Reading an antibody interface with a HicA family toxin

The starting design is an antibody Fv, a paired heavy-chain and light-chain variable domain, set against a type II toxin-antitoxin system HicA family toxin from Bradyrhizobium. All structures and binding outcomes here come from a prediction model, and none has been measured. Residues are numbered sequentially along each chain shown, not by an antibody numbering scheme.

Target: MSQIDKLKDSFGDCRGTYRYRDFERLITAMGFAQLRAGKTGGSRRKFMHGMTKSMIFLDEPHDGEMRPAMVRRLQEQLENLGLL

Starting design: VH: DVQLQESGPSLVKPSQTLSLTCSVTGDSLTIYLLSWIRKFPGNRLEYMGYVDYSGRTNYNPSLKSRISITRDTSKNQYYLDLNSVTTEDTATYYCANSNFDYWGQGTLVTVSA VL: DIVLTQSPATLSVTPGNSVSLSCRASQSVDIFLHWYQQKSHESPRLLIKYISQSQSGIPSRFSGSGSGTDFTLSINSVETEDFGMYFCQQHDGSTPTFGGGTKLEIK

The predicted pose of the binder on its target:
Amino acid sequence: MSQIDKLKDSFGDCRGTYRYRDFERLITAMGFAQLRAGKTGGSRRKFMHGMTKSMIFLDEPHDGEMRPAMVRRLQEQLENLGLL
Amino acid sequence: DVQLQESGPSLVKPSQTLSLTCSVTGDSLTIYLLSWIRKFPGNRLEYMGYVDYSGRTNYNPSLKSRISITRDTSKNQYYLDLNSVTTEDTATYYCANSNFDYWGQGTLVTVSA
Amino acid sequence: DIVLTQSPATLSVTPGNSVSLSCRASQSVDIFLHWYQQKSHESPRLLIKYISQSQSGIPSRFSGSGSGTDFTLSINSVETEDFGMYFCQQHDGSTPTFGGGTKLEIK
């Protein structure tokens, strides 16, 4: 099992909070890149997959921990993209 | 860290199928999408296509009728098949990850009668 | 396909001087423009990603700029190890494409 498969499994199986840094690693390994923040001043982040053009939007948590509702939404989004 | 390495024959005859393997070792944070690229004599680079985690592929339209990219998840290996080659397919073939920050060393394949 | 046109084809420079390498796209590539160095008998090395973001481990004398269709790789105070081929690459279109390259050589 590859290291990326382990990251994917841990995020896919998560039912609580999840570290933002680990999520960022996972989607970067999948091919997403953070686009420049247009207007700044908030925690909003925008990622685009360079090859497939799929988009991910989220608010970066101040304490580095993604809350369960955000985790669940992002799990569903990745599943809909065929990445989970 | 991730290491990629291409392997396969260095000489292929016209009309045959060119078959290459990309082997991935190490910490593979970058293998979610594996691409094949080739460099022709004269320094022209051509993107050939990819296979992603779910096995979906996307091919350069110029190669679409002749190319197949596949993977074996149990071996961390990725395969390139290019059918019906001609001398114009002589090139150095590379595999690379989705972010193009890891490339194999490249393997020269000569197509000659 | 999006055509990337690099100029000049060959750039002769004395070490210590600065240079700029041009890449122009046939249509907008948004932020999806990258720069690679390739020395003889080596694989391409990613230098700059997404127009201006330096890859980890790349000397600060390399920088990228531009937008839309017109992009530049700048090398301040060229060192002897910098000689070789430089390619731009886009993946905004359905098929990634590369420029024809600029050869950086000693004057």

Target M51, on a loop, sits among heavy-chain L33, Y47, Y50 and F100 and light-chain H91 and P96. Heavy-chain Y32 rests on helical target residues A29 and M30, and heavy-chain N99 hydrogen-bonds to the backbone of target T28. Light-chain I31, F32 and Y50 cover the patch around target A33, L35 and M48, while the backbone of light-chain H91 and D92 bonds to target K53.

Design 1. What happens with three heavy-chain swaps: Y to S at position 32, Y to F at 53 and S to A at 98? Result: The predicted effect is negative, and no reliable pose emerges. Y53 and S98 only graze the target, whereas Y32 lies against target A29 and M30. Losing that ring is a plausible cause, though the swaps are not tested separately.

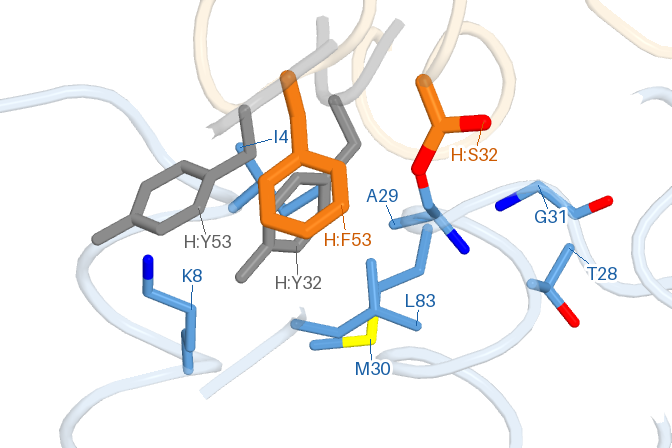
Heavy-chain Y32S and Y53F near target A29, M30 and L83, with old side chains gray, new ones orange and target residues blue. Here and below, any dashes link polar atoms that lie close in one sampled model; the text counts only contacts that most of the models share.

Design 2. What about heavy-chain I to T at position 31, with light-chain F to L at 32 and D to G at 92? Result: The computed effect is about neutral, so the starting design stays. Heavy-chain 31 has no lasting contact either way. Light-chain L32 keeps target M48 but gives up L35 and G50, and G92 loses the backbone bond to target K53. These contacts may be dispensable, at least in this combination.

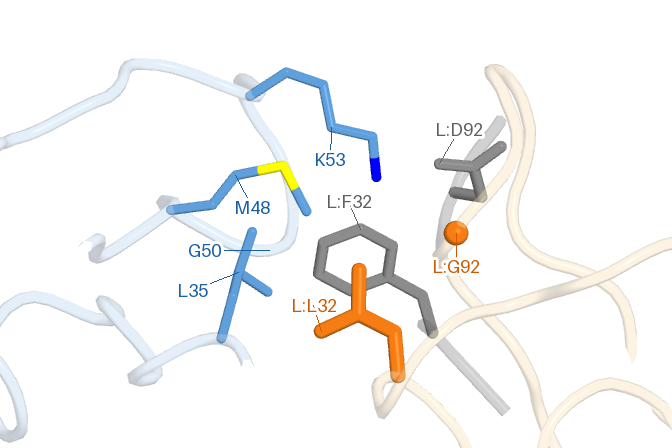
Light-chain F32L and D92G beside target L35, M48, G50 and K53.

Design 3. Suppose heavy-chain Y becomes V at position 53, while light-chain I becomes L at 31 and Y becomes M at 50? Result: This is expected to hurt, and the placement becomes uncertain. The original residues brush target L83, rest on L35 and cover A33, respectively. The replacements are all hydrophobic, so shape may matter here, but no single swap can be blamed.

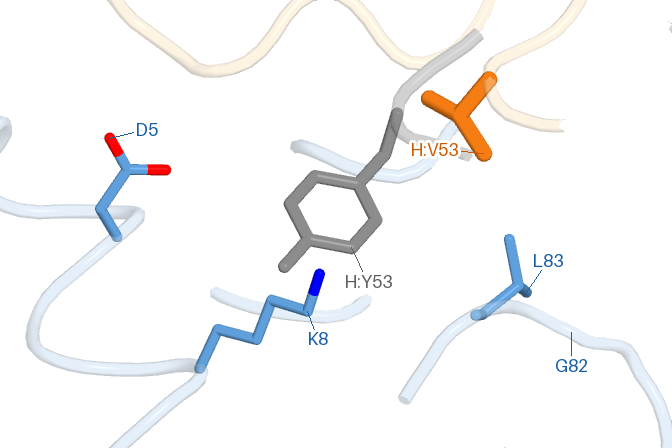
Heavy-chain Y53V with target D5, K8, G82 and L83.

Design 4. How does the heavy chain take D to E at position 27, L to D at 29 and Y to L at 53? Result: The set is computed to be unfavorable, with no dependable pose. D27 has no stable contact, L29 skims target I4 and A29, and Y53 skims target L83. Such light contacts explain little, though a charge at 29 might unsettle the first heavy-chain loop.

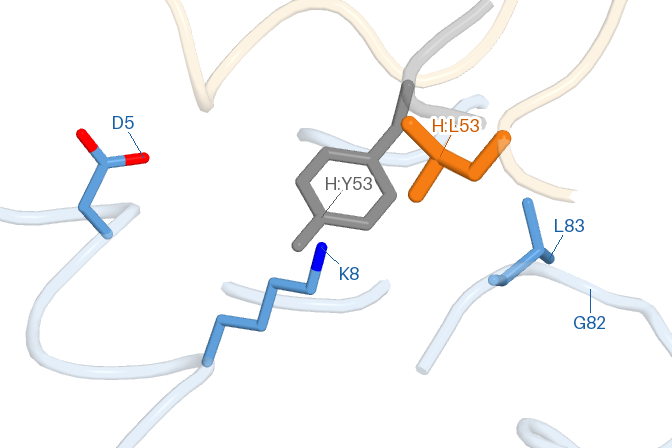
Heavy-chain Y53L with target D5, K8, G82 and L83.

Design 5. What follows from heavy-chain Y to F at position 32, plus light-chain I to S at 31 and G to R at 93? Result: The predicted effect is negative, and the model cannot settle on a pose. F keeps the ring that meets target A29 and M30 but drops its hydroxyl. S removes hydrophobic bulk beside target L35, and R puts a positive charge near target K53. Any of these could contribute.

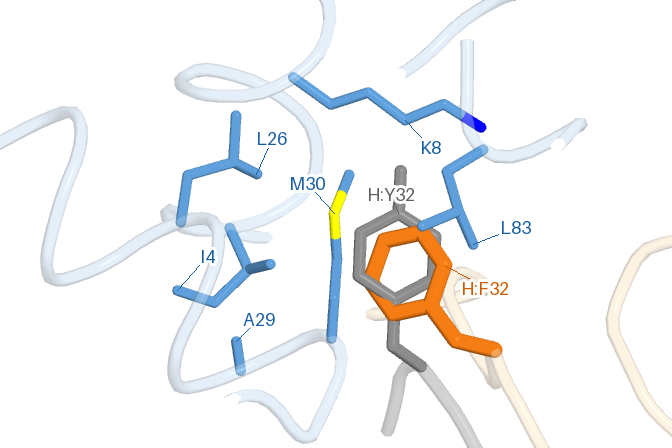
Heavy-chain Y32F among target I4, K8, L26, A29, M30 and L83.

Design 6. What does heavy-chain S to T at position 98 do alone? Result: It is expected to help, and is carried forward in the best design so far. Like serine, threonine only grazes target A29, M30 and G31, but heavy-chain T30 gains a hydrogen bond to target D5. The added methyl group may therefore act indirectly, by adjusting how the loops sit.

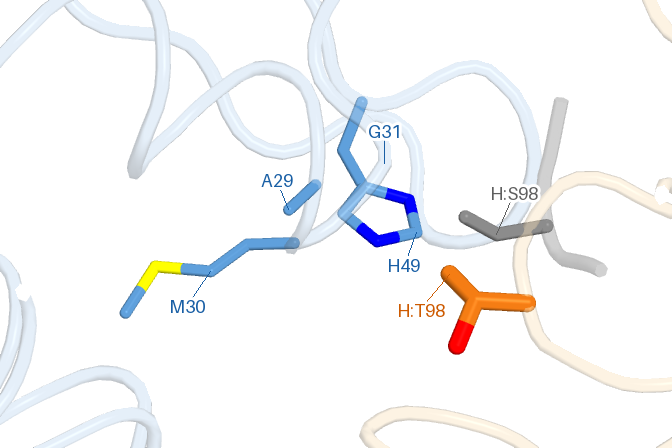
Heavy-chain S98T near target A29, M30, G31 and H49.

Design 7. What if the heavy chain takes Y to N at position 32, L to K at 33 and N to R at 99? Result: The predicted effect is strongly negative, leaving no trustworthy pose. Y32 now lies on target A29, M30 and L83, L33 on target M51, and N99 bonds to the backbone of target T28. Polar and charged replacements probably suit the hydrophobic surfaces poorly, and arginine may not reproduce that bond.

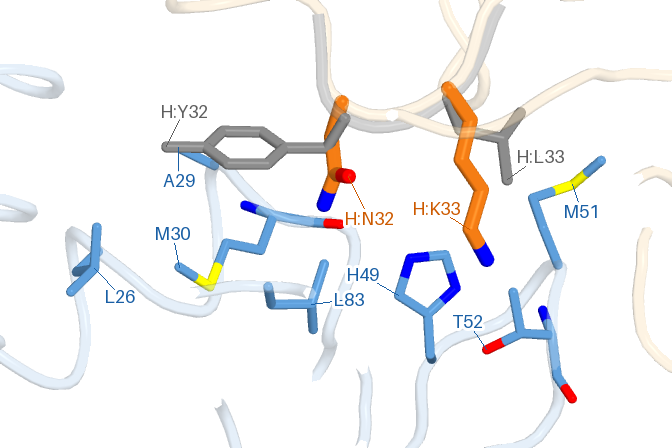
Heavy-chain Y32N and L33K, overlaid on the earlier pose, near target A29, M30, M51 and L83.

Design 8. And heavy-chain L to S at position 33 by itself? Result: This is expected to hurt greatly, and the binder is no longer placed with confidence. Leucine forms part of the wall around target M51. Serine is short and polar, so it likely leaves that greasy side chain poorly covered.

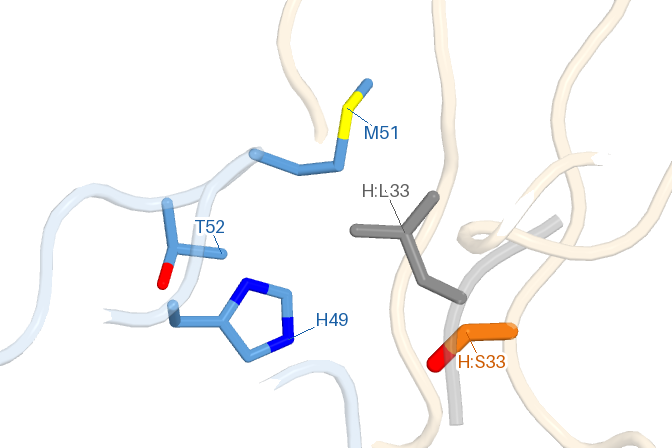
Heavy-chain L33S, overlaid on the earlier pose, near target H49, M51 and T52.

Design 9. How about heavy-chain T to G at position 30 and L to V at 33, with light-chain D to N at 92? Result: The combination is computed to be highly unfavorable, without a credible pose. Glycine lacks the hydroxyl that threonine offers target D5, and valine may be too short to reach target M51. Light-chain 92 bonds to target K53 through its backbone, making it the less likely culprit.

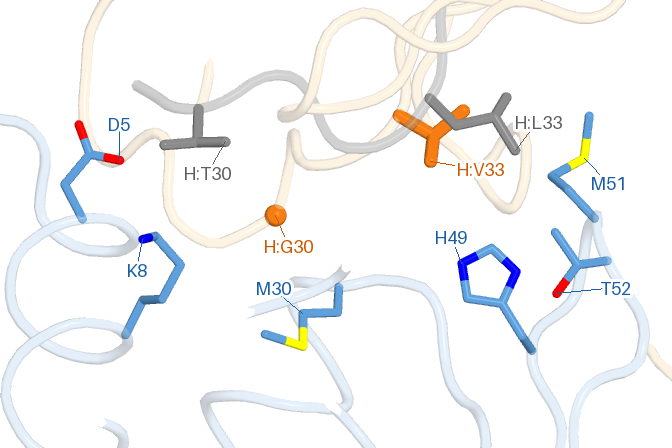
Heavy-chain L33V and T30G near target D5, K8, H49 and M51.

Design 10. What comes of heavy-chain S to Q at position 54 and R to L at 56, with light-chain P to V at 96? Result: A large negative effect is predicted, and the pose is unresolved. S54 lies lightly against target G82, R56 hydrogen-bonds to the backbone of target L81, and P96 presses on target M51. Leucine's side chain cannot make that bond, and replacing proline may reshape the pocket, but their shares are unknown.

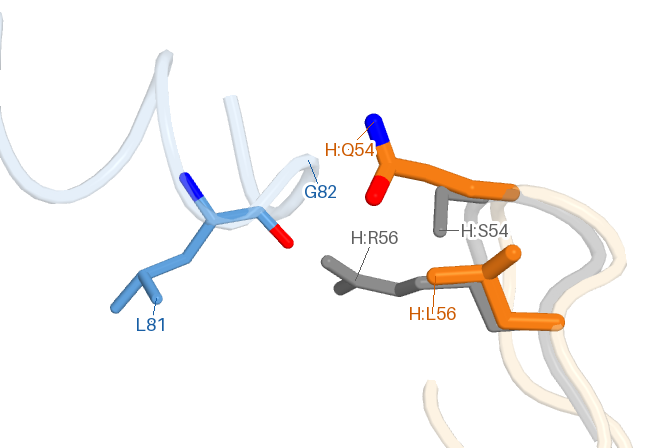
Heavy-chain S54Q and R56L, overlaid on the earlier pose, beside target L81 and G82.

Design 11. What does heavy-chain Y to W at position 32 bring? Result: The predicted effect is positive, and the swap joins T98 in the best design so far. Tryptophan keeps tyrosine's contacts with target A29, M30 and L83, extends to I4, K8 and L26, and hydrogen-bonds to the backbone of L83. Its larger ring, with an NH donor, appears to fill the space between the target's helices. Heavy-chain S28, L29 and T30 also gain contacts with target S2, D5 and K8, while light-chain I31 leaves target L35.

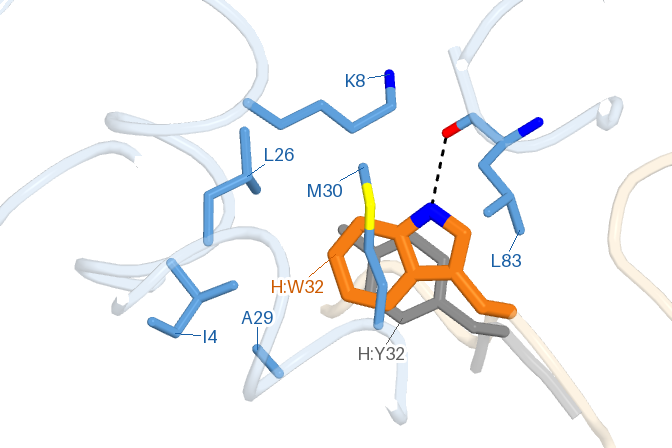
Heavy-chain Y32W among target I4, K8, L26, A29, M30 and L83.

Design 12. Where do heavy-chain S to T at position 28, Y to L at 50 and Y to M at 53 lead? Result: Together they are expected to hurt badly. T28 loses serine's hydrogen bonds to target S2 and D5, and L50 hardly reaches target M51. M53 still lies on target K8 but loses tyrosine's bond to it and the contacts with G82 and L83. Heavy-chain Y47, T98 and N99 lose contacts too, suggesting widespread loosening.

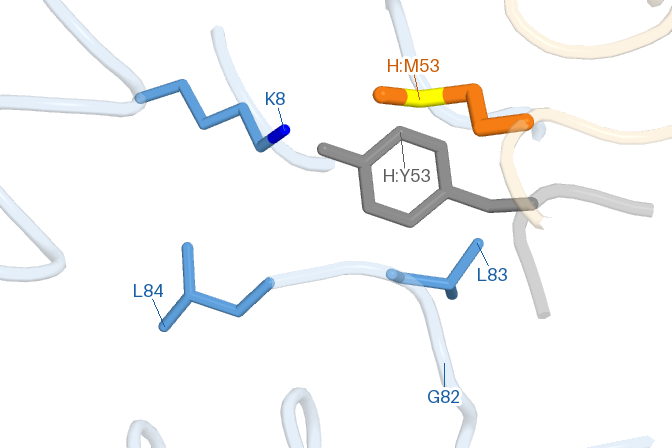
Heavy-chain Y53M near target K8, G82, L83 and L84.

Design 13. What about heavy-chain L to I at position 29? Result: The swap is computed to be unfavorable. The backbone bond from 29 to target D5 disappears, along with heavy-chain S28's bonds to target S2 and D5 and T30's contact with target K8. Light-chain I31 gains target R36, apparently without compensating. Isoleucine branches close to the backbone and may distort a loop that leucine supports.

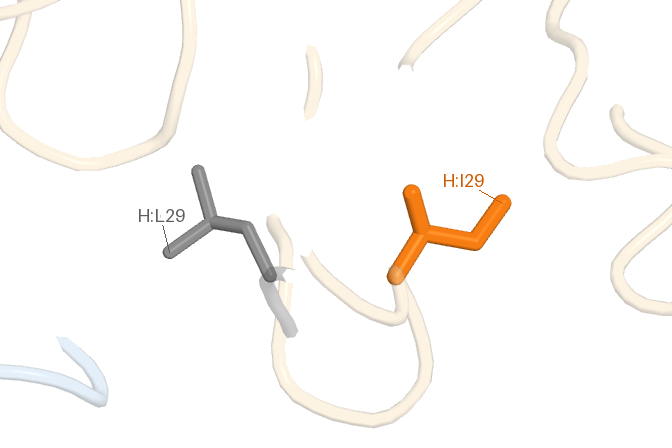
Heavy-chain L29I, with the old binder overlaid on the new pose and no target residue close enough to draw.

Design 14. How does heavy-chain Y to I at position 50 fare? Result: The predicted effect is strongly negative, with no convincing pose. Tyrosine lays a broad ring against target M51. Aromatic rings pair well with methionine's sulfur, and isoleucine, though hydrophobic, probably cannot supply the same surface.

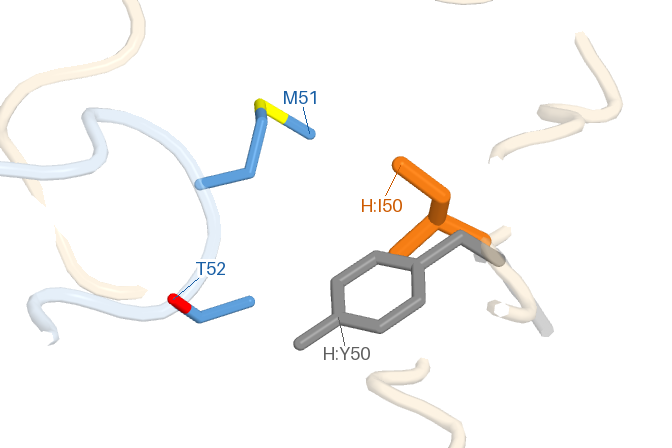
Heavy-chain Y50I, overlaid on the earlier pose, beside target M51 and T52.

Design 15. What happens with heavy-chain W to F at position 32 and Y to T at 50, plus light-chain D to N at 30? Result: These are computed to be very unfavorable. F32 retains target I4, K8, A29 and M30 but loses L26 and L83, including the hydrogen bond. T50 scarcely meets target M51, and neutral N30 gives up a salt bridge to target R36. Heavy-chain N99 also loses its bonds to the target backbone, so the damage is probably shared.

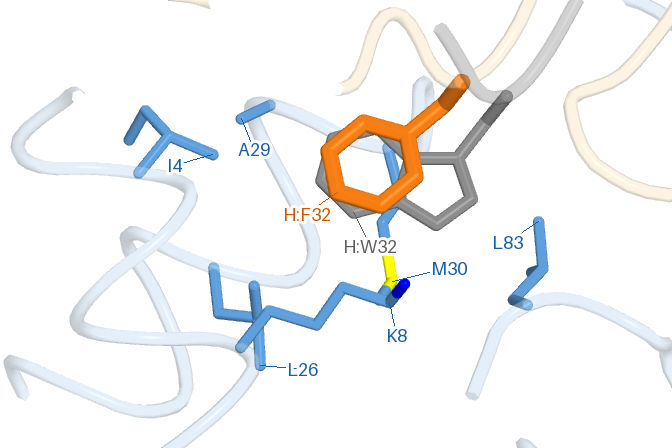
Heavy-chain W32F among target I4, K8, L26, A29, M30 and L83.

Design 16. What follows from heavy-chain D to N at position 27, with light-chain H to L at 91 and D to L at 92? Result: The set is expected to help, and all three swaps are kept. Heavy-chain 27 still makes no lasting contact. L91 gives up histidine's bond and contact with target G50 but stays against M51, and both leucines retain backbone bonds to target K53. Light-chain G93 adds another, light-chain I31 regains target L35, and heavy-chain T98 eases off target M30. A more hydrophobic pocket and a better-seated loop may explain the gain, but no swap is isolated.

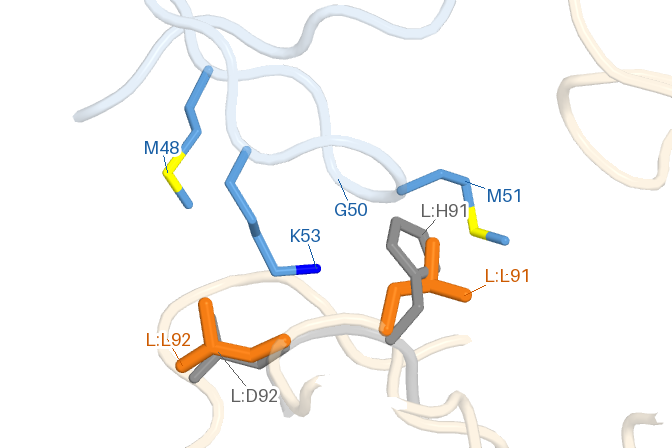
Light-chain H91L and D92L beside target M48, G50, M51 and K53.

Design 16 is the best overall, with a confidently modelled interface and a large predicted improvement over the start. It carries heavy-chain D27N, Y32W and S98T and light-chain H91L and D92L.

Final design: VH: DVQLQESGPSLVKPSQTLSLTCSVTGNSLTIWLLSWIRKFPGNRLEYMGYVDYSGRTNYNPSLKSRISITRDTSKNQYYLDLNSVTTEDTATYYCANTNFDYWGQGTLVTVSA VL: DIVLTQSPATLSVTPGNSVSLSCRASQSVDIFLHWYQQKSHESPRLLIKYISQSQSGIPSRFSGSGSGTDFTLSINSVETEDFGMYFCQQLLGSTPTFGGGTKLEIK

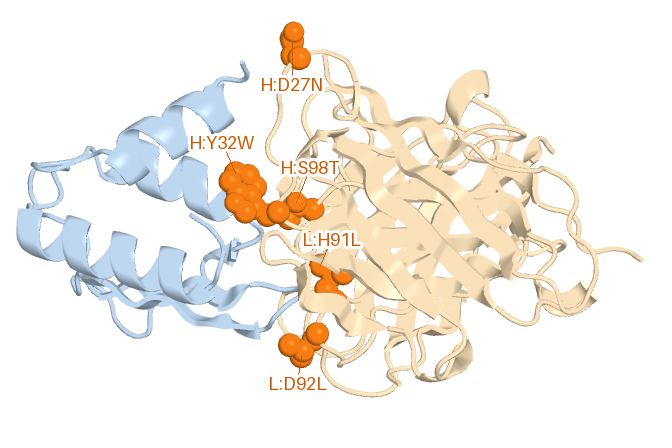
The final complex, with the target pale blue, the binder pale orange and side chains that differ from the start as orange spheres.

The predictions favor enclosing target M51 with hydrophobic side chains, especially leucine at heavy-chain 33 and an aromatic ring at heavy-chain 50, supported by heavy-chain Y47 and F100 and light-chain L91 and P96. They favor tryptophan at heavy-chain 32, reaching between the target's helices to L83, and threonine over serine at heavy-chain 98.

Around these anchors, the favored design keeps heavy-chain S28, L29 and T30 bonded to target D5, Y53 to target K8, and R56 and N99 to the target backbone. Light-chain 91 to 93 hold target K53 through their backbone, which seems to allow some side-chain freedom. The predictions argue against a small polar residue at heavy-chain 33, replacing the ring at heavy-chain 50, and isoleucine at heavy-chain 29. Every design that shrinks heavy-chain 32 or replaces heavy-chain Y53 also fares worse, though always alongside other swaps.